# Nanobody replacements against a CI repressor domain protein

The target was a bacteriophage CI repressor N-terminal domain-containing protein from a Nitrospinota bacterium.

Target sequence: MNTVKPAIRSAKLKTFKERLQYLIGDTKPYAWCKQVGIEKGLFQYYWQKGKIPKYENLLKIRNHTGCSLDWLMSGDGDPYPDRVEDMEAAVKKLTGHIDDQIDRLERMIDRLAKLKSKAEGLRKRR

Starting nanobody, numbered sequentially along the chain: QVQLVETGGGLVQPGGSLRLSCTASGFTISDNLATWYRQAPGKQRELVAVISSDGDGTNYTDSVRGRFTISRDNTKNMVYLQMNSLKPEDTAVYYCNVLAEFSWGQGTQVTVSS

A model of the two together, with the target as the first chain:
């Protein structure tokens, strides 16, 4: 169950330290690490010094926040890929792809109609 | 003595502008994410804007996008929030936050009223 809700999504954050600070948000780091299930002494190195957690602790962070581990480790991509993006933007992209395919089909149909007409003309001259 | 001090708040009319400043002392902000939050009376604190340590990455909550601009000057150890086209719903105490030392300032009051 994800109890953290991001207010801001796609900031470009170049370091692990910054990305972890983003996930913590306005929560006190001590309270946040208890929610995540990481021991506070160990967690202090992550958020203050930028030490990379072991895989087990990365999973705890992902499970609590719903974040992408690829984003957390690299900074690339959407921090929350499983969260529904702006529904309007997603529909607009899909609609644009559909319109493009319709345009391509219309051009193909027109070309085939011209070839059919030409072939019929050639048959009549024989 | 780690300290963050917010300044620049005040009373303005709707449509007006203010520039908030956040000065850090006792620590260096240059390696850290910086954020602006605001809290209106009786409301939960909400995130307003975020800026990456090098200043290249910014983002904003939807209600202020296009009106507010976050920036920073790491050589002066400062973070800024330029607020344009202010609305009554922007009325709040504004806080600068840098989590490296879990530092909050006292905030600066912004009041937008006719």
């Amino acid at each position: 169950m994800n109890t953290v809700k991001p207010a801001i999504r796609s900031a470009k954050l170049k370091t692990f330290k910054e990305r972890l600070q983003y996930l913590i948000g306005d929560t006190k780091p001590y309270a946040w690490c208890k929610q995540v299930g990481i021991e506070k002494g160990l967690f202090q190195y992550y958020w203050q010094k930028g030490k990379i957690p072991k895989y087990e602790n990365l999973l705890k962070i992902r499970n609590h926040t719903g974040c992408s581990l690829d984003w957390l480790m690299s900074g690339d991509g959407d921090p929350y890929p499983d969260r529904v993006e702006d529904m309007e933007a997603a529909v607009k992209k899909l609609t644009g792809h559909i319109d493009d395919q319709i345009d391509r089909l219309e051009r193909m149909i027109d070309r085939l109609a011209k070839l059919k007409s030409k072939a019929e003309g050639l048959r009549k001259r024989r | 003595q780690v300290q963050l001090v917010e300044t620049g708040g005040g009373l303005v009319q709707p449509g007006g502008s203010l520039r908030l400043s956040c000065t850090a002392s006792g620590f260096t902000i240059s390696d850290n994410l910086a954020t602006w939050y605001r809290q209106a009376p009786g409301k939960q604190r909400e995130l307003v804007a975020v800026i990456s340590s090098d200043g290249d990455g910014t983002n904003y909550t939807d209600s202020v996008r296009g009106r507010f601009t976050i920036s920073r000057d790491n050589t002066k150890n400062m973070v800024y929030l330029q607020m344009n086209s202010l609305k009554p719903e922007d009325t709040a105490v504004y806080y600068c936050n840098v989590l490296a030392e879990f530092s909050w300032g006292q905030g600066t009051q912004v009041t937008v009223s006719s």

The structures and binding outcomes here were all computed, with no affinity measurements behind them.

## S52R

Replacing Ser52 in the binder's CDR2 with arginine was predicted to weaken binding greatly. The serine had only grazed target Lys12, Leu13 and Glu18, and the variant could not be placed with confidence. Probably there was too little room for a larger side chain.

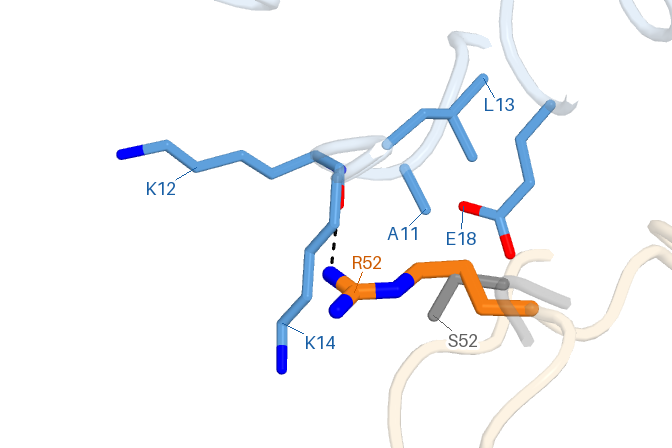
S52R beside target Lys12, Leu13, Lys14 and Glu18, with the old side chain gray, the new one orange and target residues blue. Throughout, dashed lines are the polar contacts of just the one model drawn; the discussion ignores those that don't recur across predictions.

## S52Q, A100W and F102D

Combining S52Q with the CDR3 replacements A100W and F102D was predicted to diminish binding sharply. No reliable pose emerged. Two small residues near the target had grown, and a ring that rested on target Lys28 and Pro29 had become a carboxylate, so crowding or lost packing could have been responsible.

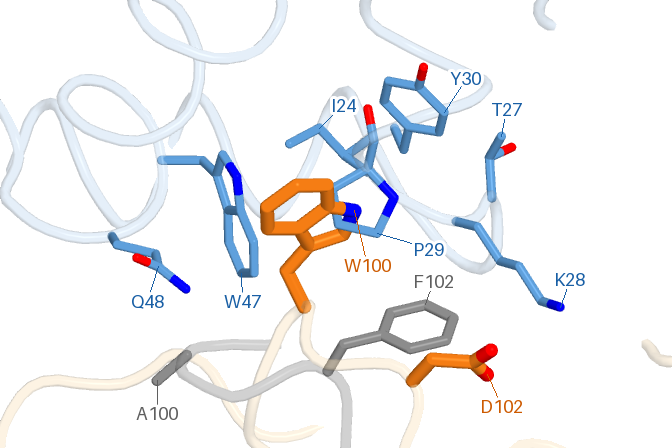
A100W and F102D overlaid on the parent's pose, near target Lys28, Pro29, Trp47 and Gln48.

## A100S

A100S alone left predicted binding about the same. The CDR3 alanine had brushed target Trp47 and Gln48, whereas serine lay against target Pro29 and hydrogen-bonded to the Thr27 backbone. That bond may only have repaid the cost of taking a hydroxyl out of water. The starting design remained the parent.

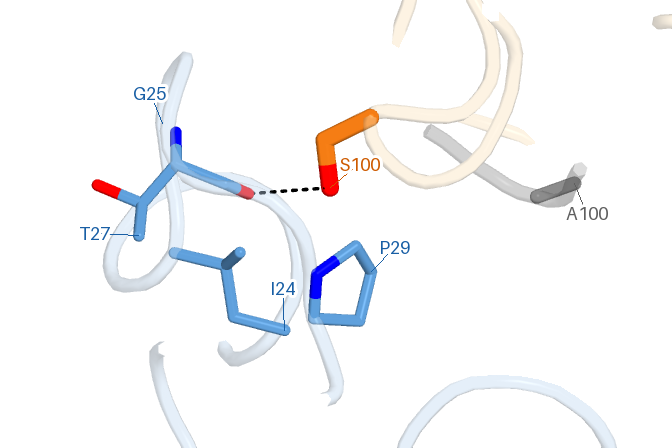
A100S near target Thr27 and Pro29, with the parent overlaid on the variant's pose.

## D31Y, S53H and N97S

The variant carrying D31Y, S53H and N97S, one in each CDR, was inferior by the score. His53 kept the serine's bonds to target Glu18, and binder Ala100 gained packing on target Trp47. Tyr31 and Ser97 gave up marginal contacts, with target Lys17 and Glu18 and with Gly25 respectively. These small differences did not clearly explain the decline.

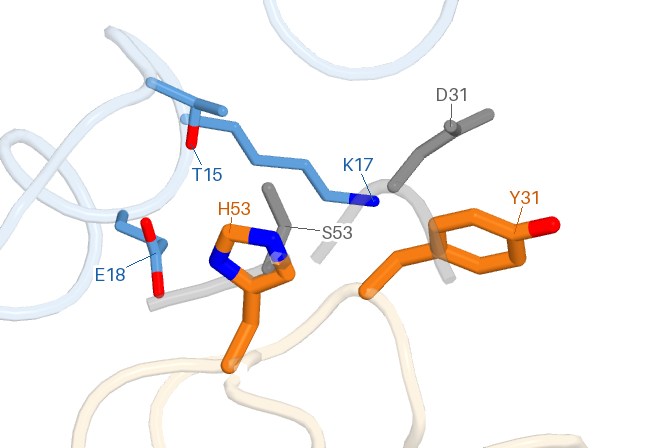
S53H and D31Y beside target Thr15, Lys17 and Glu18.

## N59E

N59E in CDR2 was predicted to strengthen binding, and this variant became the parent. Asparagine had packed only against target Ile8, while glutamate also reached Ser10 and Ala11. No salt bridge appeared, so the benefit plausibly came from fitting a longer side chain along this loop, though its charge may also have suited a basic stretch of the target.

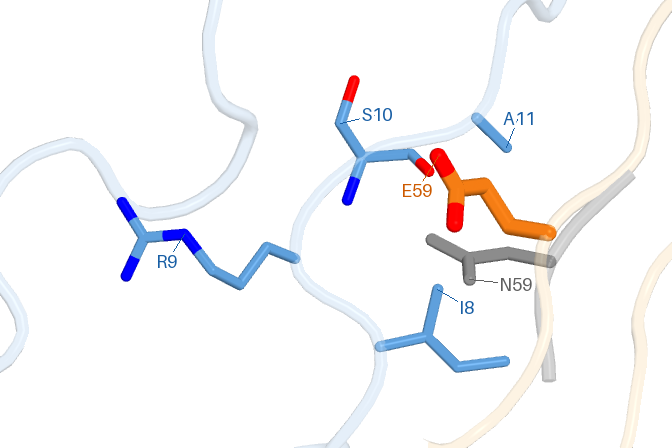
N59E beside target Ile8, Arg9, Ser10 and Ala11.

## V50P, S52P and N97D

Together, V50P, S52P and N97D were far inferior by the score. The binder shifted, setting the CDR2 prolines against target Pro6 and Ile8, while Asp97 stayed loosely near target Gly25. Binder Asp56 gained a salt bridge to target Lys12, but binder Asn32, Leu33 and Tyr37 lost interactions with target Gln21, Tyr22 and Asp26, respectively. The prolines may have distorted the strand entering CDR2.

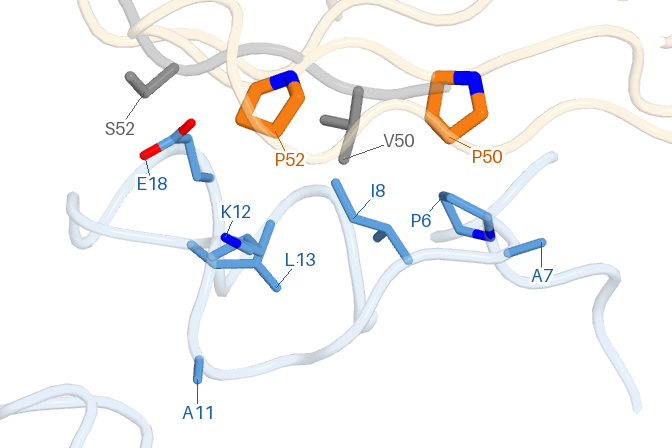
S52P and V50P near target Pro6, Ile8 and Lys12.

## L33K, S52H and S53V

L33K, S52H and S53V were predicted to weaken binding severely, and the pose became uncertain. In the parent, CDR1 Leu33 had nestled among target Leu13, Glu18, Gln21 and Tyr22. Lysine brought a charge to that packed site, histidine added bulk at 52, and valine removed a hydroxyl bonded to target Glu18. Their effects could not be separated.

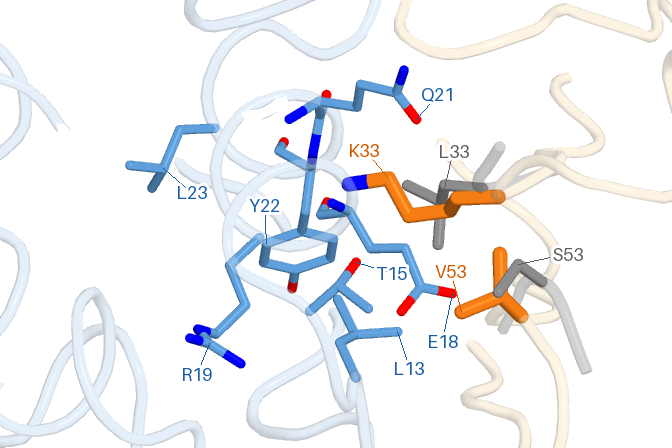
L33K and S53V overlaid on the parent's pose, near target Leu13, Glu18, Gln21 and Tyr22.

## A100S with Glu59 present

On the Glu59 parent, A100S made no appreciable difference to predicted binding and was not kept. Alanine had rested on target Pro29, whereas serine found no consistent partner, and binder Val50 gained packing on target Ile8. The serine's earlier hydrogen bond did not recur, suggesting it was easily lost.

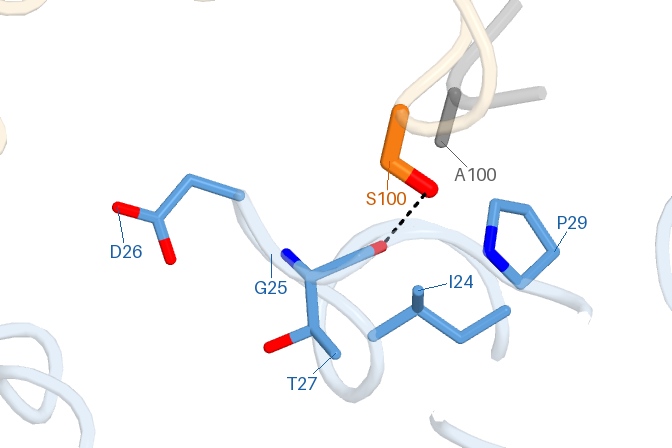
A100S near target Ile24, Thr27 and Pro29.

## L33R, S53K and E101I

The combination of L33R, S53K and E101I was predicted to diminish binding greatly. It gave no trustworthy pose. Long cationic side chains replaced the packed leucine and the serine bonded to target Glu18, so that nearby acid was apparently not enough to accommodate them. In CDR3, isoleucine also removed a glutamate that had contacted target Pro29, Trp47 and Gln48.

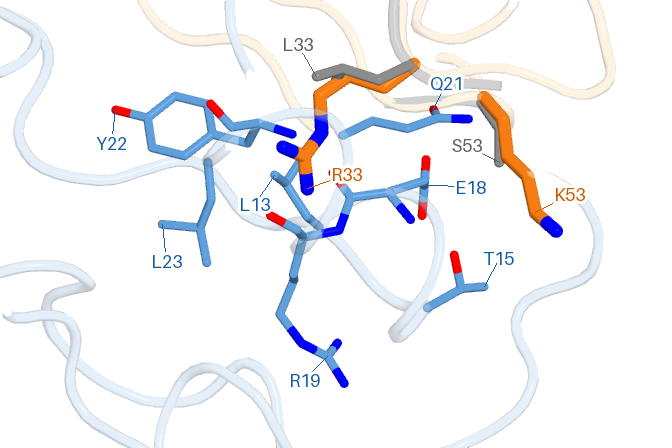
L33R and S53K overlaid on the parent's pose, near target Leu13, Glu18 and Tyr22.

## S53A

S53A in CDR2 was level with the parent by the score, and serine stayed. Alanine lost the side-chain hydrogen bond to target Glu18 but preserved the backbone bond and the packing. The hydroxyl therefore seemed dispensable.

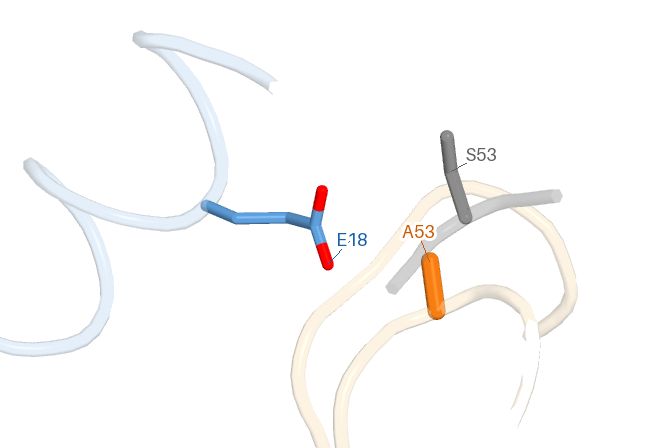
S53A beside target Glu18.

## T58S

Predicted binding was essentially unchanged by T58S, which was not carried forward. Neither side chain at this CDR2 position engaged the target steadily. Binder Phe102 picked up packing on target Asp26, Thr27 and Lys28, without evident benefit.

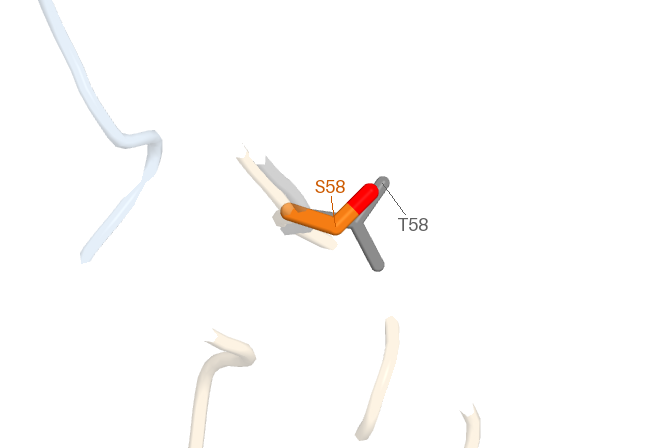
T58S, with no target residue close enough to be drawn.

## S30K, A100S and E101G

S30K, A100S and E101G together were predicted to boost binding, giving a new parent. Position 30 in CDR1 had no stable contact before or after. In CDR3, Ala100 and Glu101 had lain against target Pro29, with the glutamate also reaching target Trp47 and Gln48. Now Ser100 packed against target Ile24 and bonded to the Gln21 backbone, while Gly101 formed a backbone-to-backbone hydrogen bond with target Thr27. Binder Glu59 lost its packing on target Ser10.

Glycine's flexibility may have let the loop settle where serine was useful. However, A100S alone had been neutral and the other two were never isolated, so the credit belonged to the set.

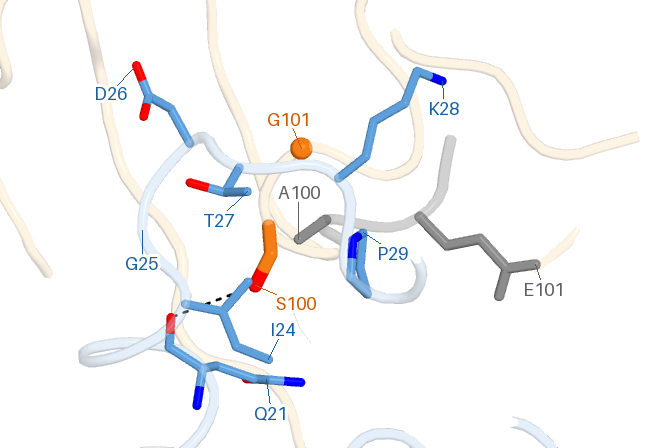
A100S and E101G near target Gln21, Ile24, Thr27 and Pro29.

## F102Y

F102Y in CDR3 was predicted neither to strengthen nor to weaken binding, and phenylalanine was retained. Both rings lay against target Pro29 and Trp47. The aromatic face apparently did the work, and the added hydroxyl found no partner.

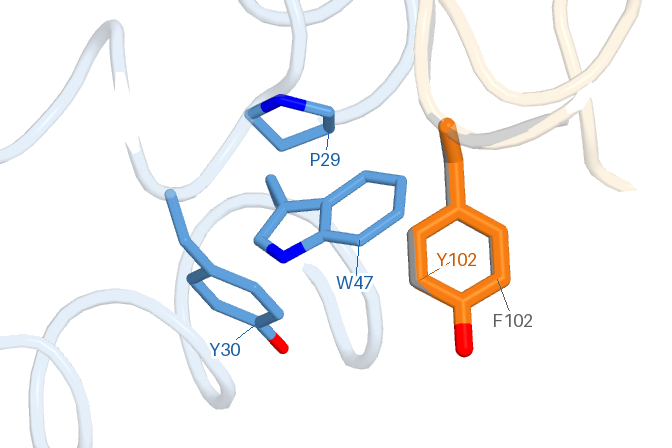
F102Y beside target Pro29, Tyr30 and Trp47.

## V50A, S52T and G101L

With V50A, S52T and G101L, the variant was much inferior by the score. Ala50 still met target Ile8, and Thr52 packed against target Ile8 and Lys12, but the pose moved. Leu101 lacked glycine's bond to target Thr27, binder Asn32 lost its bonds to target Lys17 and Gln21, and binder Leu33 left target Tyr22. New contacts elsewhere evidently did not compensate.

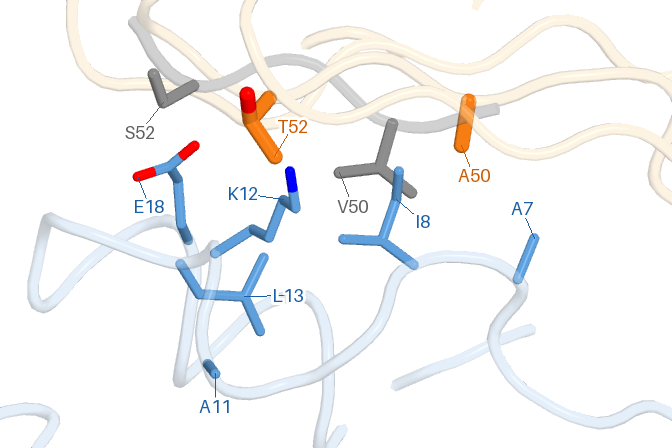
S52T and V50A near target Ile8, Lys12 and Leu13.

## D31L, L33P and V98S

D31L, L33P and V98S were predicted to weaken binding drastically, and no dependable pose was found. Binder Asp31 and Val98 had only skimmed the target, whereas Leu33 had supplied both packing and a backbone hydrogen bond to target Gln21. Proline, with no amide hydrogen and little reach, was a likely culprit, though it was not tested alone.

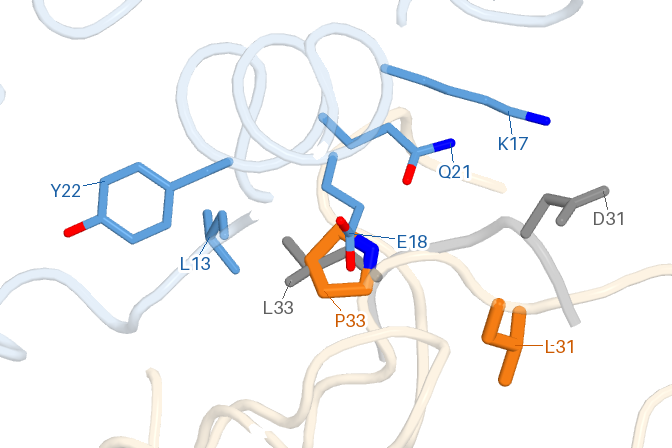
L33P and D31L overlaid on the parent's pose, near target Lys17, Gln21 and Tyr22.

## G57Y

G57Y in CDR2 was predicted to diminish binding. Glycine had scarcely reached target Lys12, and tyrosine packed against both Ala11 and Lys12. Across the interface, however, binder Ser100 lost its bond to the target Gln21 backbone. Accommodating the ring may have disturbed the fit of CDR3.

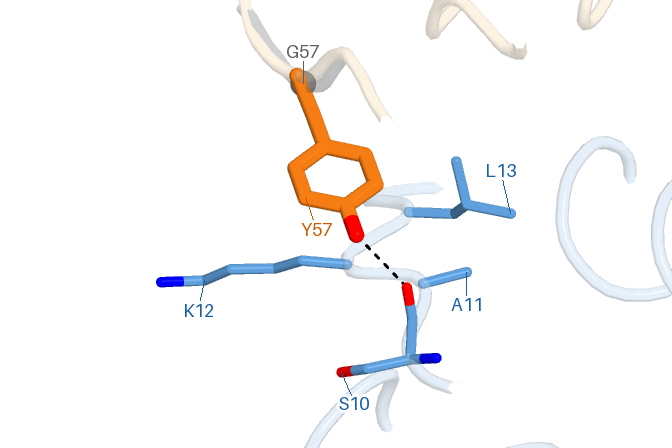
G57Y beside target Ala11 and Lys12.

## D31E, N32T and E59F

The D31E, N32T and E59F variant was inferior by the score. In a shifted pose, Glu31 reached target Thr15, but Thr32 lacked asparagine's bonds to target Lys17 and Gln21. Phe59 lay on target Ala7, where glutamate had covered Ile8, Arg9 and Ala11. Binder Leu33 and Tyr37 also parted from target Tyr22 and Asp26, suggesting a poorer fit across the site.

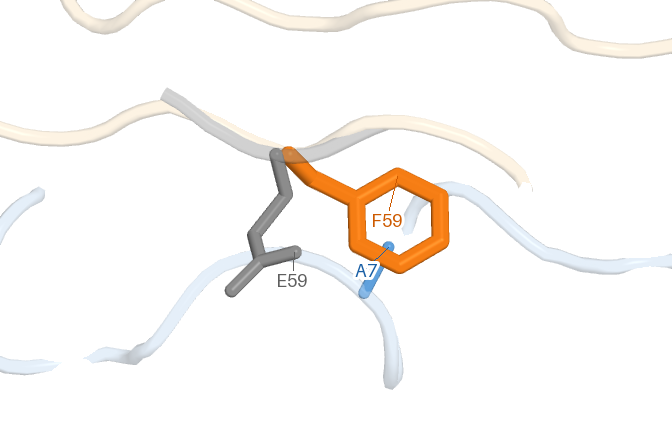
E59F near target Ala7, with the parent overlaid on the variant's pose.

## S100D, G101Y and F102L

Changing CDR3 through S100D, G101Y and F102L was predicted to diminish binding substantially. The loop lost its bonds to the backbones of target Gln21 and Thr27, along with these positions' packing on Ile24, Pro29 and Trp47. Asp100 and Leu102 made only glancing contacts and Tyr101 made none steadily, as though the loop could no longer lie close.

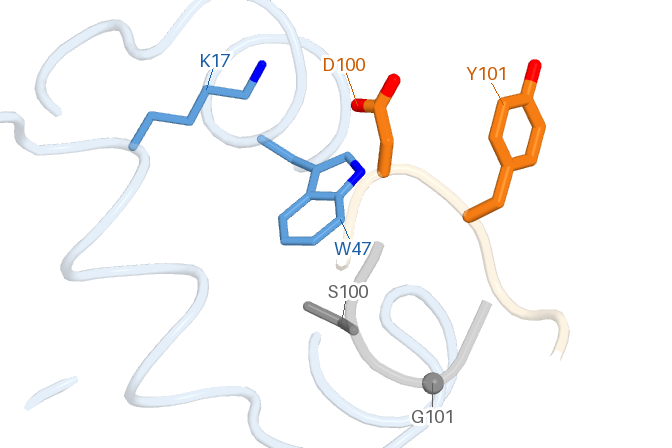
S100D and G101Y with target Lys17 and Trp47, the parent overlaid on the variant's pose.

## D31M

D31M in CDR1 was predicted to weaken binding. Both side chains only grazed target Lys17, yet neighbouring binder Asn32 lost its bonds to target Lys17 and Gln21. Binder Ser100 switched from the backbone of target Gln21 to that of Gly25, and binder Val98 gained a backbone bond to Gln21. Aspartate may have helped position CDR1, perhaps through attraction to the lysine.

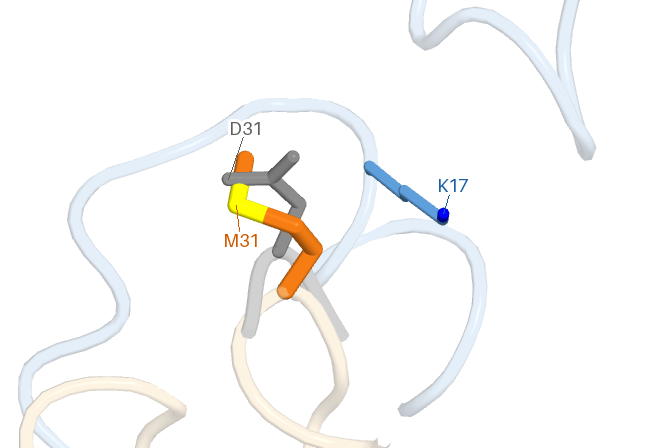
D31M beside target Lys17.

## The design with S30K, N59E, A100S and E101G

The best design carried S30K, N59E, A100S and E101G. It was far superior to the start by the score, although its modelled interface was only moderately confident.

Final sequence: QVQLVETGGGLVQPGGSLRLSCTASGFTIKDNLATWYRQAPGKQRELVAVISSDGDGTEYTDSVRGRFTISRDNTKNMVYLQMNSLKPEDTAVYYCNVLSGFSWGQGTQVTVSS

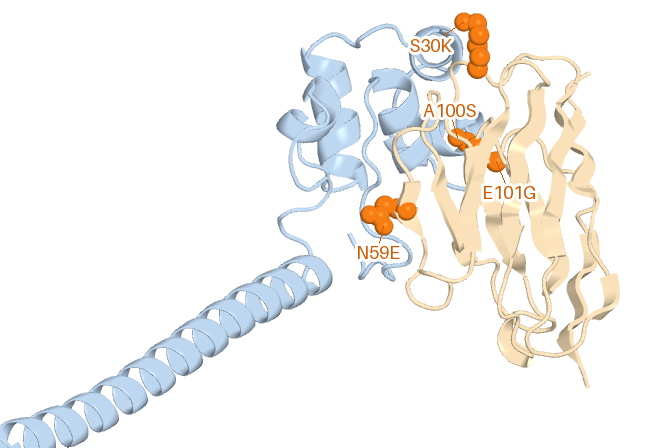
The whole final complex, with the target pale blue, the binder pale orange and the side chains that differ from the start as orange spheres.

The predictions favored a binder with hydrophobic Leu33 against target Leu13 and Tyr22, beside an Asn32 amide bonded to target Lys17 and Gln21. In CDR2, they favored serine at 52, serine or alanine at 53 with its backbone bonded to target Glu18, and glutamate at 59 along the target's Ile8 loop. In CDR3, they favored small Ser100 and Gly101 against the target backbone, followed by an aromatic ring at 102 on target Pro29 and Trp47.

Other contacts persisted without being tested by replacement. Binder Asp54 and Asp56 paired with target Lys14, framework Leu47 covered target Ile8, and framework Tyr37, Arg45 and Trp104 surrounded target Asp26.

Single replacements argued against arginine at 52, tyrosine at 57 and methionine at 31, all positions that had hardly contacted the target. Every combination that altered Ser52, put a charge or proline at 33, or placed a bulky hydrophobic residue at 101 also fared much worse, though blame there was uncertain. Overall, the predictions favored added contact only when the existing pose and the CDR1 interactions survived.